The target is a bacterial YgiT-type zinc finger domain-containing protein, or possibly one domain of it. Its binding site spans two strands, nearby loops and an acidic helix. The binder is a nanobody, and each chain is numbered sequentially, not by an antibody scheme.

Target sequence: MKCMSCKYGEMEEAKTTYFAQLNDCYVIIENVPCMKCSQCGDEFLKSSAAEKIDDILDGIEKIASKIYILDYATAA

Starting nanobody: QVQLQESGGGLVQPGGSLRLSCAASGTYFNILDMGWYRQAPGKERELVASITGGNIFAYAESVEGRFTISRDNVKNTLYLQMNSLKPEDTAMYYCRDSDTGSWGQGTQVTVSS

Co-folded model of the target and the binder:
Amino acid sequence: MKCMSCKYGEMEEAKTTYFAQLNDCYVIIENVPCMKCSQCGDEFLKSSAAEKIDDILDGIEKIASKIYILDYATAA
Amino acid sequence: QVQLQESGGGLVQPGGSLRLSCAASGTYFNILDMGWYRQAPGKERELVASITGGNIFAYAESVEGRFTISRDNVKNTLYLQMNSLKPEDTAMYYCRDSDTGSWGQGTQVTVSS
């Protein structure tokens, strides 16, 4: 599969760590499935995964924690 | 605190192109996690494309190869280049900032002969 960004690299299945800095806290989501370009390093998520991440971030409630570390597979 | 203003929508014939812009302003920490959603009448809102940091992308399967998301960090502006437009792309398009959960008011794209 050809990289959509550089158009030269092969895409490889990978896991990535998503980092978000919200106003009130930091969120780290580990083990996000993606395709990574072997040449330029750009990563591509399925749109469903990106939507799930947006939903996770929207669902973060203010609680005592300043830092949230979540696993993509088990996060709601 | 973050204000998002979309522009660039309009009426276009099938096969045409449009470039959407989303200007971000106001008090914000960063704009690294942004994307475009769309909602057609009678359908649920769906993610069209997103860019996170400088190198993490997502595209809906229906737009792969036709749409390109990009960002100008100097102007704090998110773009969506939409080529080879189809009637199925007709929708209200919304800019979203994932860091703050903010939405723009939307810009209408209509693809019709």

All structures and changes in binding here come from computation, not measurement. At the start, the nanobody's CDR2 runs along the target's Asp42 to Leu45 strand, while its framework residues Tyr37 and Leu47 and its CDR3 meet the helix. Substitutions always refer to the nanobody, and each mutant is built on and compared with the best design so far.

## Mutant 1: F57W+A58I

In the presence of F57W+A58I, predicted binding appears greatly diminished. In CDR2, Phe57 lies against the target's Asp42 and Phe44 and pairs backbones with Glu43 and Leu45, while Ala58 touches Leu45. The mutant has no reliable placement. Extra bulk may disrupt the pairing, though neither substitution can be singled out.

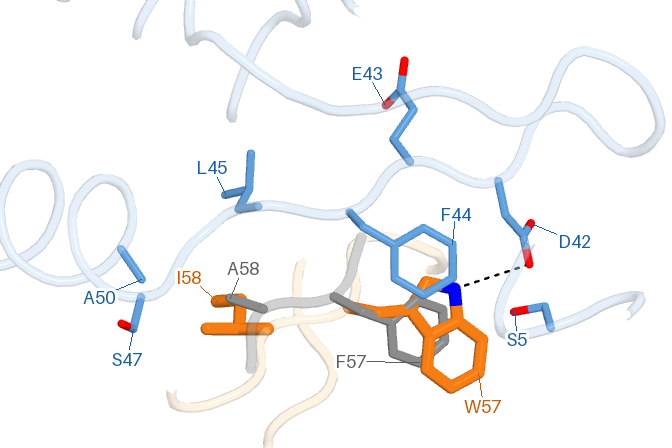
F57W+A58I near the target's Asp42 to Leu45, with old side chains gray, new ones orange and target residues blue. Throughout, dashed lines are the polar contacts of just the one model drawn; only those that persist from model to model count as bonds in the text.

## Mutant 2: G101Q

Introduce G101Q and what you get is no real shift in predicted binding. Gly101 in CDR3 only grazes the target's Asp58. Glutamine hydrogen-bonds to the backbone of the target's Leu57, and the nanobody's Asp33 gains contact with Tyr18, yet neither brings a clear benefit.

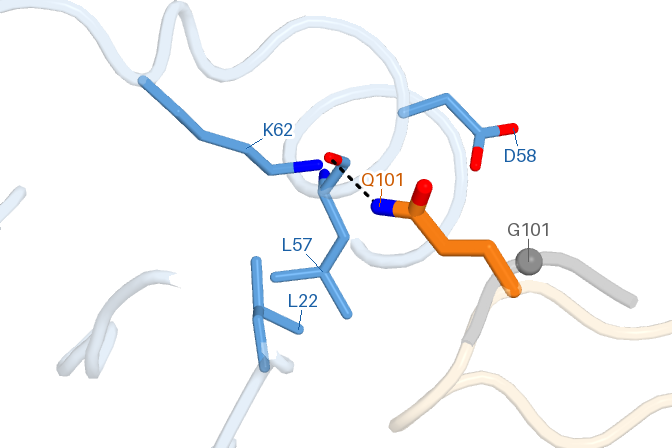
G101Q near the target's Leu57 and Asp58.

## Mutant 3: R96N

With R96N in place, predicted binding falls sharply. Arg96 in CDR3 forms salt bridges with Asp54 and Asp58 on the target's helix. Asparagine is shorter and neutral, which probably explains why the complex can no longer be modelled with confidence.

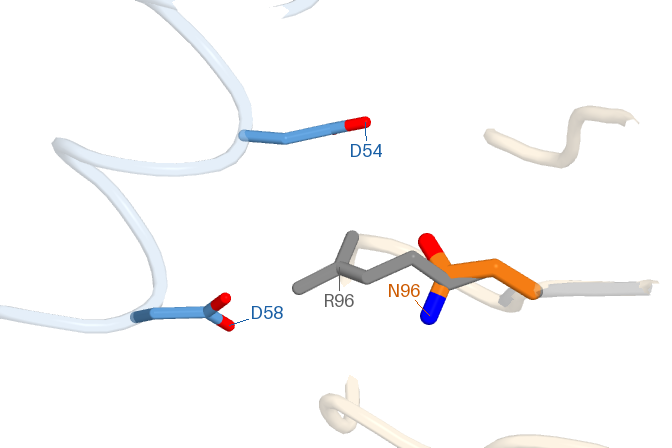
R96N, laid onto the earlier design's pose, beside the target's Asp54 and Asp58.

## Mutant 4: I31L+G54Q

Computed for I31L+G54Q: tighter binding to the target. Position 31 in CDR1 makes no lasting contact before or after. In CDR2, Gly54 makes none either, but glutamine rests against the target's Phe19 and hydrogen-bonds to the backbone of Thr17 and Phe19. The nanobody's Asn30 also gains a bond to the target's Gln21 backbone. Gln54 is the likelier contributor, though it is not tested alone. Both substitutions carry forward.

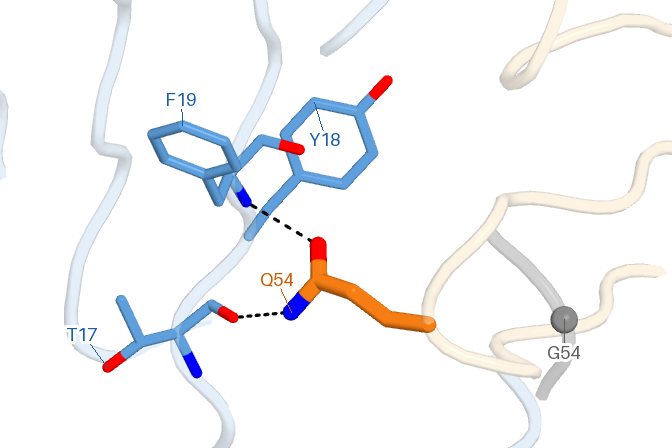
G54Q beside the target's Thr17, Tyr18 and Phe19, with the old binder laid onto the new pose.

## Mutant 5: D99E

Mutant D99E; predicted target binding preserved. Asp99 in CDR3 brushes the target's Gln21 and Leu22, and the longer glutamate adds only a faint touch of Asn23. The nanobody's Asn30 loses its bond to Gln21. The substitution is not kept.

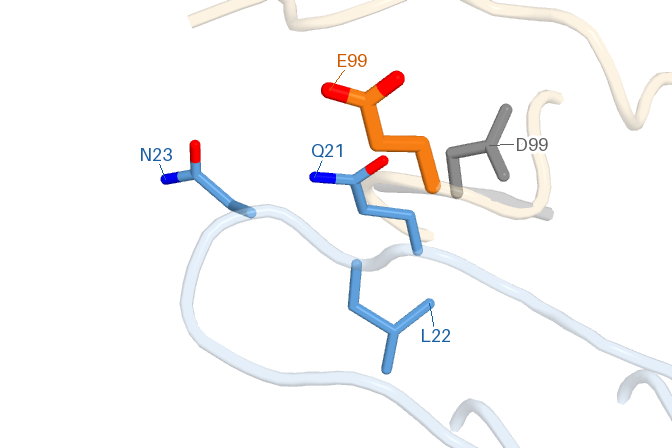
D99E near the target's Gln21, Leu22 and Asn23.

## Mutant 6: N55R

In the presence of N55R, predicted binding appears enhanced. Arginine keeps this CDR2 position's backbone bond with the target's Glu43 and adds packing and a salt bridge with Asp42. The charge pairing plausibly helps, even though the nanobody's Asn30 loses its bond to Gln21. This becomes the best design so far.

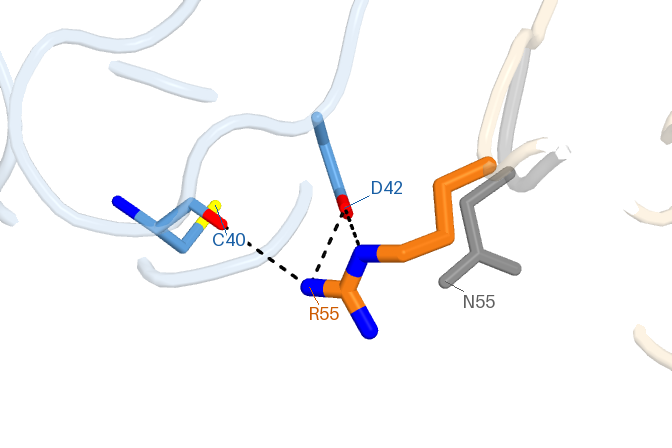
N55R beside the target's Cys40 and Asp42.

## Mutant 7: R55Q+Y59D

Introduce R55Q+Y59D and what you get is a steep decline in predicted binding, with no dependable pose. Glutamine cannot replace Arg55's salt bridge to the target's Asp42. Aspartate puts a charge where CDR2's Tyr59 covers the target's hydrophobic Met4 and Phe44. Either could contribute.

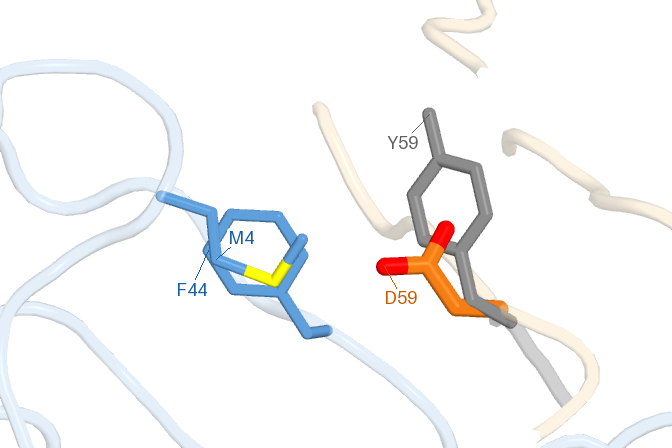
Y59D near the target's Met4 and Phe44.

## Mutant 8: D99E

With D99E in place, now alongside Arg55, predicted binding stays level. Aspartate skims the target's Ala20, Gln21, Leu22 and Glu61, whereas glutamate settles against Leu22. The nanobody's Asp33 also gains packing with the target's Tyr18, but the best design so far stands.

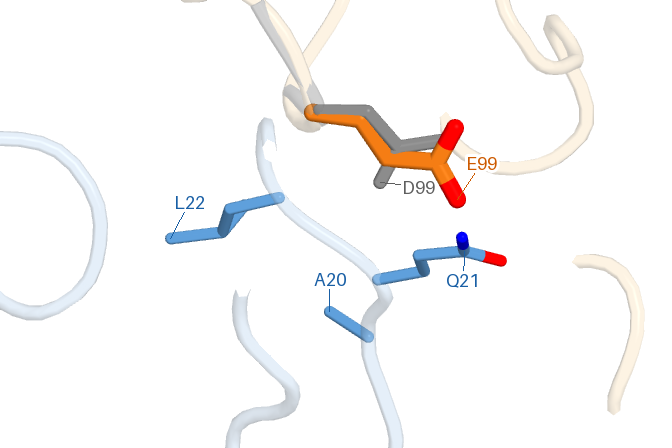
D99E near the target's Ala20, Gln21 and Leu22.

## Mutant 9: A58V

Computed for A58V: much weaker binding to the target, and no trustworthy placement. Ala58 sits against the target's Leu45, right beside the paired backbones. Valine is only modestly larger, so there seems to be little room here.

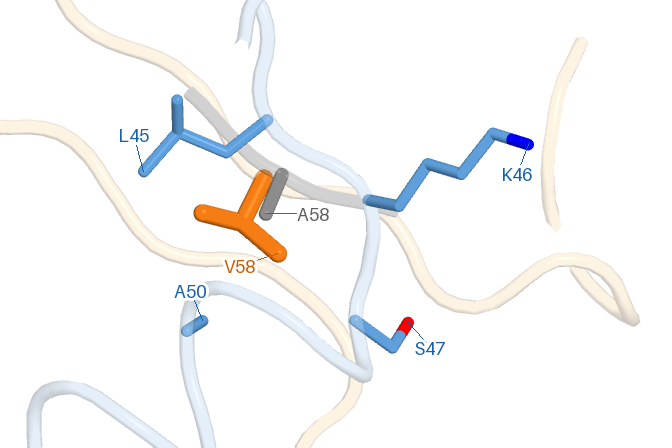
A58V near the target's Leu45, Ser47 and Ala50.

## Mutant 10: N30M+R96H

Mutant N30M+R96H; predicted target binding diminished. Methionine in CDR1 leans on the target's Gln21, which Asn30 only grazes. His96 still touches the target's Asp54 but loses both of arginine's salt bridges. Given the R96N result, that loss is the likelier cause.

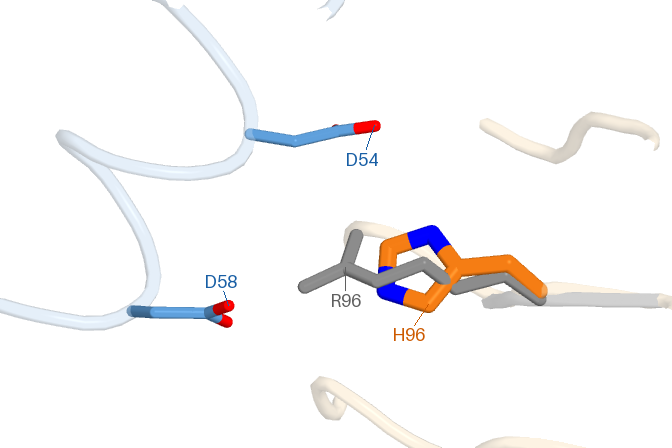
R96H beside the target's Asp54 and Asp58.

## Mutant 11: F29Y+I56Y

In the presence of F29Y+I56Y, predicted binding appears severely diminished, and the pose becomes uncertain. Phe29 in CDR1 had rested on the target's Gln21, and Ile56 in CDR2 on Leu45. A bulky ring may fit poorly at 56, but the added hydroxyl at 29 cannot be ruled out.

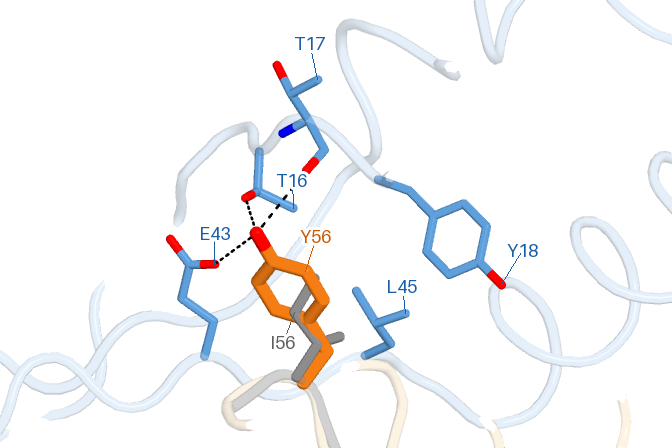
I56Y near the target's Tyr18, Glu43 and Leu45.

## Mutant 12: Y59T+R96Y

Introduce Y59T+R96Y and what you get is a large decline in predicted binding, without a credible pose. Threonine removes the ring that meets the target's Met4 and Phe44, and tyrosine removes the charge facing Asp54 and Asp58. Losing Arg96 could suffice, so this says little about position 59.

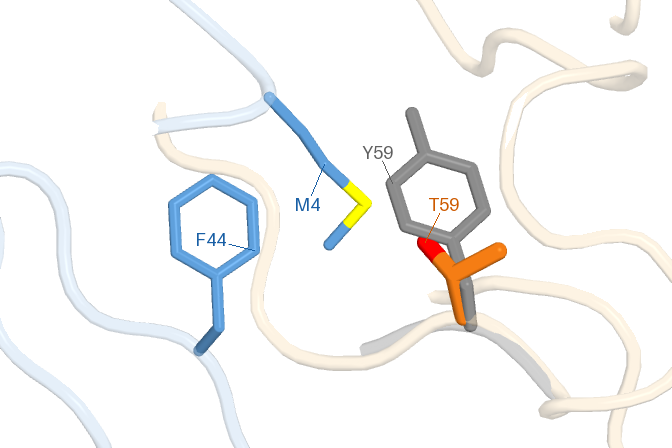
Y59T, laid onto the earlier design's pose, near the target's Met4 and Phe44.

## Mutant 13: T52S+R55G

With T52S+R55G in place, predicted binding stays level. In CDR2, serine keeps Thr52's contact with the target's Tyr18. Gly55 gives up the Asp42 salt bridge and only brushes Glu43. The nanobody's Ile56 gains contact with Glu43, while Phe57 loses Asp42. The salt bridge thus seems dispensable here, perhaps because glycine lets the loop adjust. Neither substitution is kept.

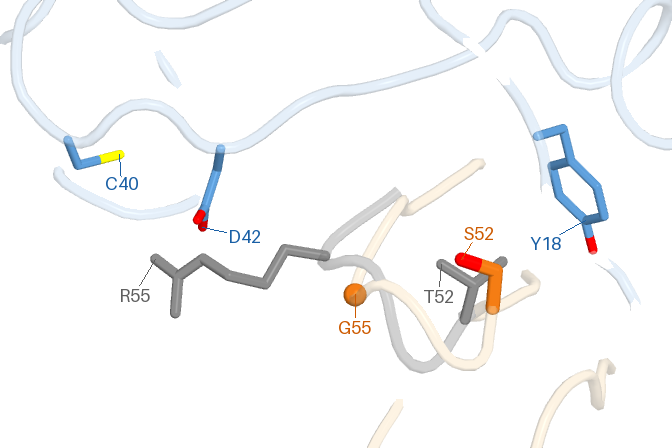
T52S+R55G near the target's Tyr18, Cys40 and Asp42.

## Mutant 14: I56G+F57M

Computed for I56G+F57M: far weaker binding to the target, with no well-defined placement. Glycine removes the side chain that meets the target's Leu45, and methionine replaces the ring lying against Asp42 and Phe44. Together they may leave the backbone pairing poorly supported.

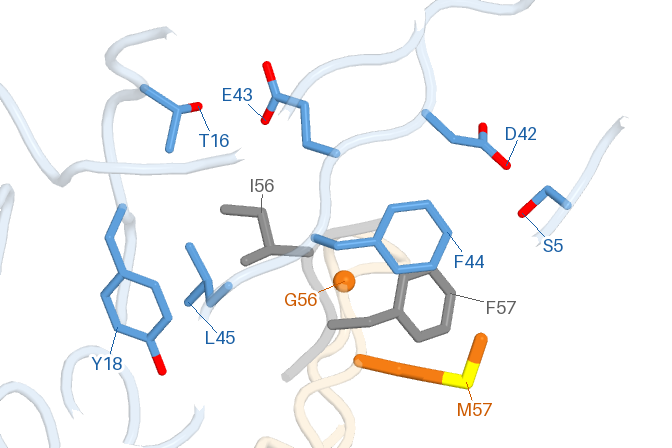
I56G+F57M near the target's Tyr18 and Asp42 to Leu45.

## Mutant 15: R55Y+T100V

Mutant R55Y+T100V; predicted target binding greatly diminished, and the pose unresolved. Tyrosine replaces the arginine paired with the target's Asp42, while valine replaces a CDR3 threonine that just reaches Asn23 and Glu61. Glycine was tolerated at 55 alongside T52S, so lost charge is an incomplete explanation. The ring's bulk or Val100 may matter.

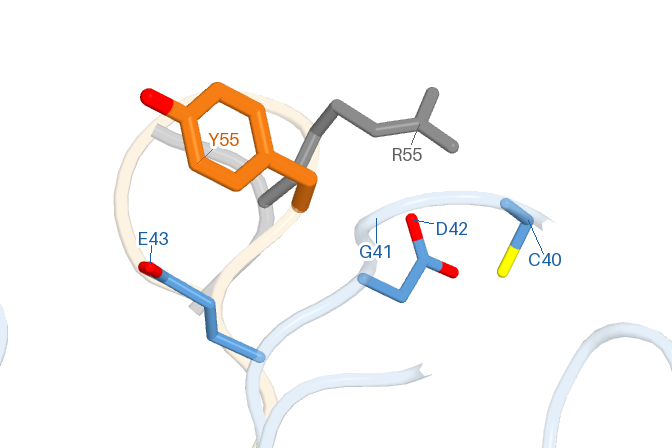
R55Y near the target's Cys40 to Glu43.

## Mutant 16: Q54R+R55N

In the presence of Q54R+R55N, predicted binding appears strongly diminished. Arg54 makes no stable contact, forfeiting glutamine's hold on the target's Thr17 and Phe19. Asn55 loses the salt bridge but still touches Asp42, pairs with Glu43 and adds a bond to the Gly41 backbone. Since Asn55 served in mutant 4, the size of the drop points to Q54R.

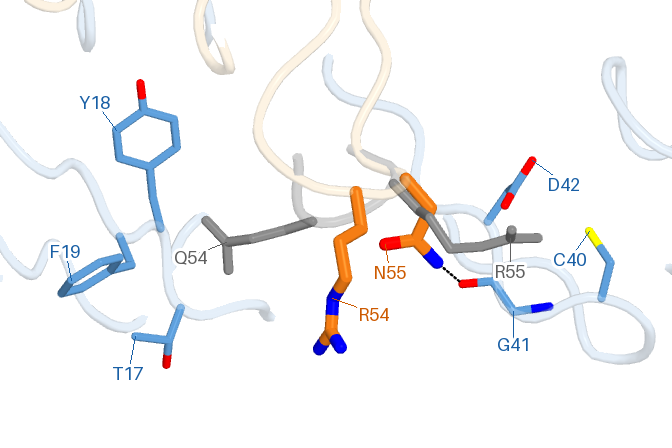
Q54R+R55N near the target's Thr17, Phe19, Gly41 and Asp42.

## Mutant 17: D33N+D99E

Introduce D33N+D99E and what you get is an improvement in predicted binding. Asn33 in CDR1 keeps aspartate's hydrogen bond to the target's Tyr18 and adds one to the Phe19 backbone, plausibly because an amide can donate as well as accept. Glu99 now nestles against the target's Ala20, Gln21 and Leu22 and bonds to the Gln21 backbone. The nanobody's Ile56 also reaches Tyr18. D99E alone was neutral, so D33N seems needed, by itself or in cooperation. Both carry forward.

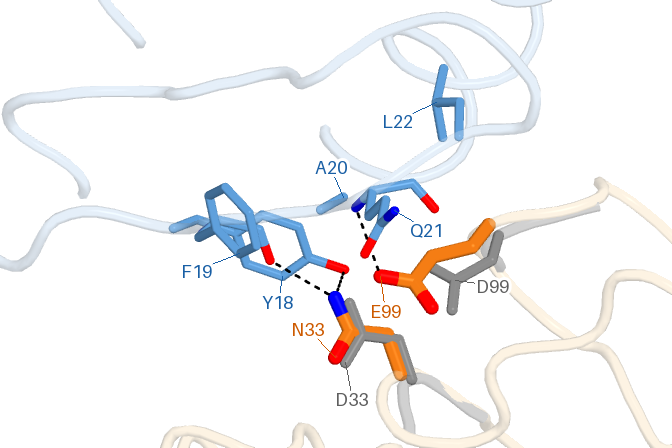
D33N+D99E beside the target's Tyr18 to Leu22.

## Mutant 18: N30R

With N30R in place, predicted binding rises. Asn30 only skims the target's Gln21, whereas arginine lies against Phe19. No salt bridge appears, so the gain may come from a long side chain covering the aromatic residue. The substitution is kept.

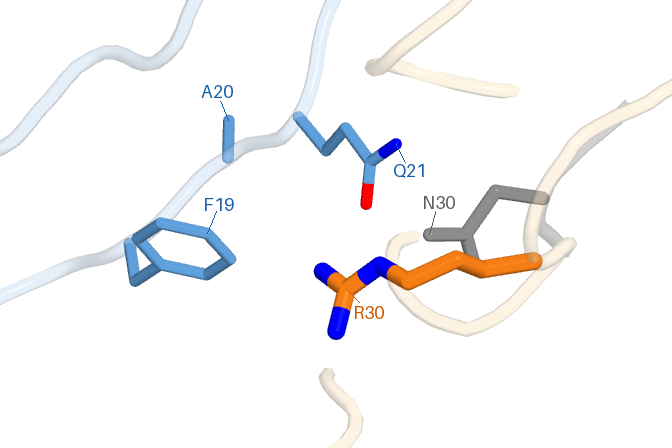
N30R near the target's Phe19, Ala20 and Gln21.

## Mutant 19: A58W

Computed for A58W: much weaker binding to the target. Tryptophan keeps the contact with the target's Leu45, adds Ser47 and Ala50, and hydrogen-bonds to Ser47. CDR1, however, loses the contacts of Phe29 with the target's Asn23 and Arg30 with Phe19, as well as Asn33's bond to Tyr18. The large ring appears to push the nanobody out of position.

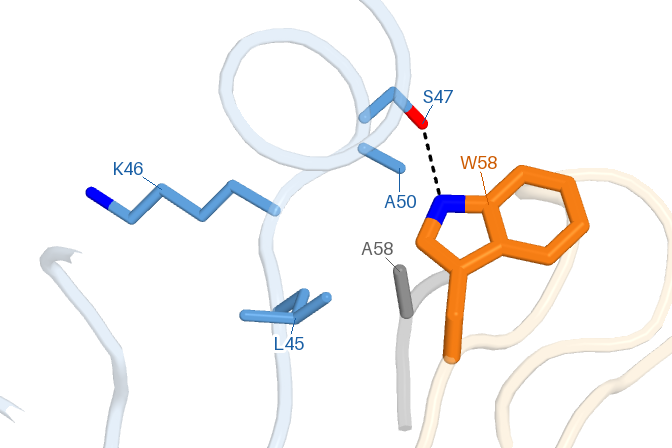
A58W near the target's Leu45, Ser47 and Ala50.

## What this target wants

The best design overall is mutant 18, carrying N30R+I31L+D33N+G54Q+N55R+D99E. Its modelled interface is confident, and its predicted binding is far better than at the start.

Final nanobody: QVQLQESGGGLVQPGGSLRLSCAASGTYFRLLNMGWYRQAPGKERELVASITGQRIFAYAESVEGRFTISRDNVKNTLYLQMNSLKPEDTAMYYCRDSETGSWGQGTQVTVSS

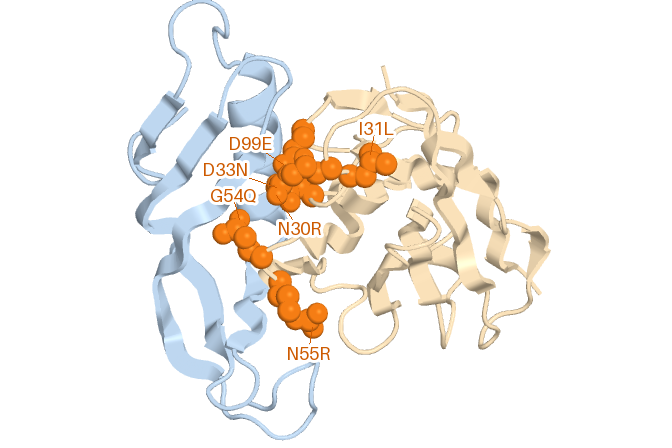
The final complex, with the target pale blue, the nanobody pale orange and side chains that differ from the start as orange spheres.

The predictions favor preserving two anchors. One is Arg96, whose long, positive side chain meets the target's Asp54 and Asp58, with the nanobody's Tyr37, Leu47 and Ser98 also on that helix. The other is CDR2's pairing with the target's Glu43 and Leu45, supported by hydrophobic Ile56, aromatic Phe57 and Tyr59, and small Ala58. The evidence for 56, 57 and 59 comes only from paired substitutions.

Most predicted gains lie along the target's Thr17 to Gln21. They favor amides at nanobody positions 33 and 54 to bond with the backbone, arginine at 30 against Phe19, and Glu99 in the company of Asn33. Arg55 suits the target's Asp42 but is not essential.

The predictions argue against enlarging Ala58, removing the charge at 96 or putting arginine at 54. They also caution against judging a substitution by its new contacts alone, since those can add nothing or cost better ones elsewhere.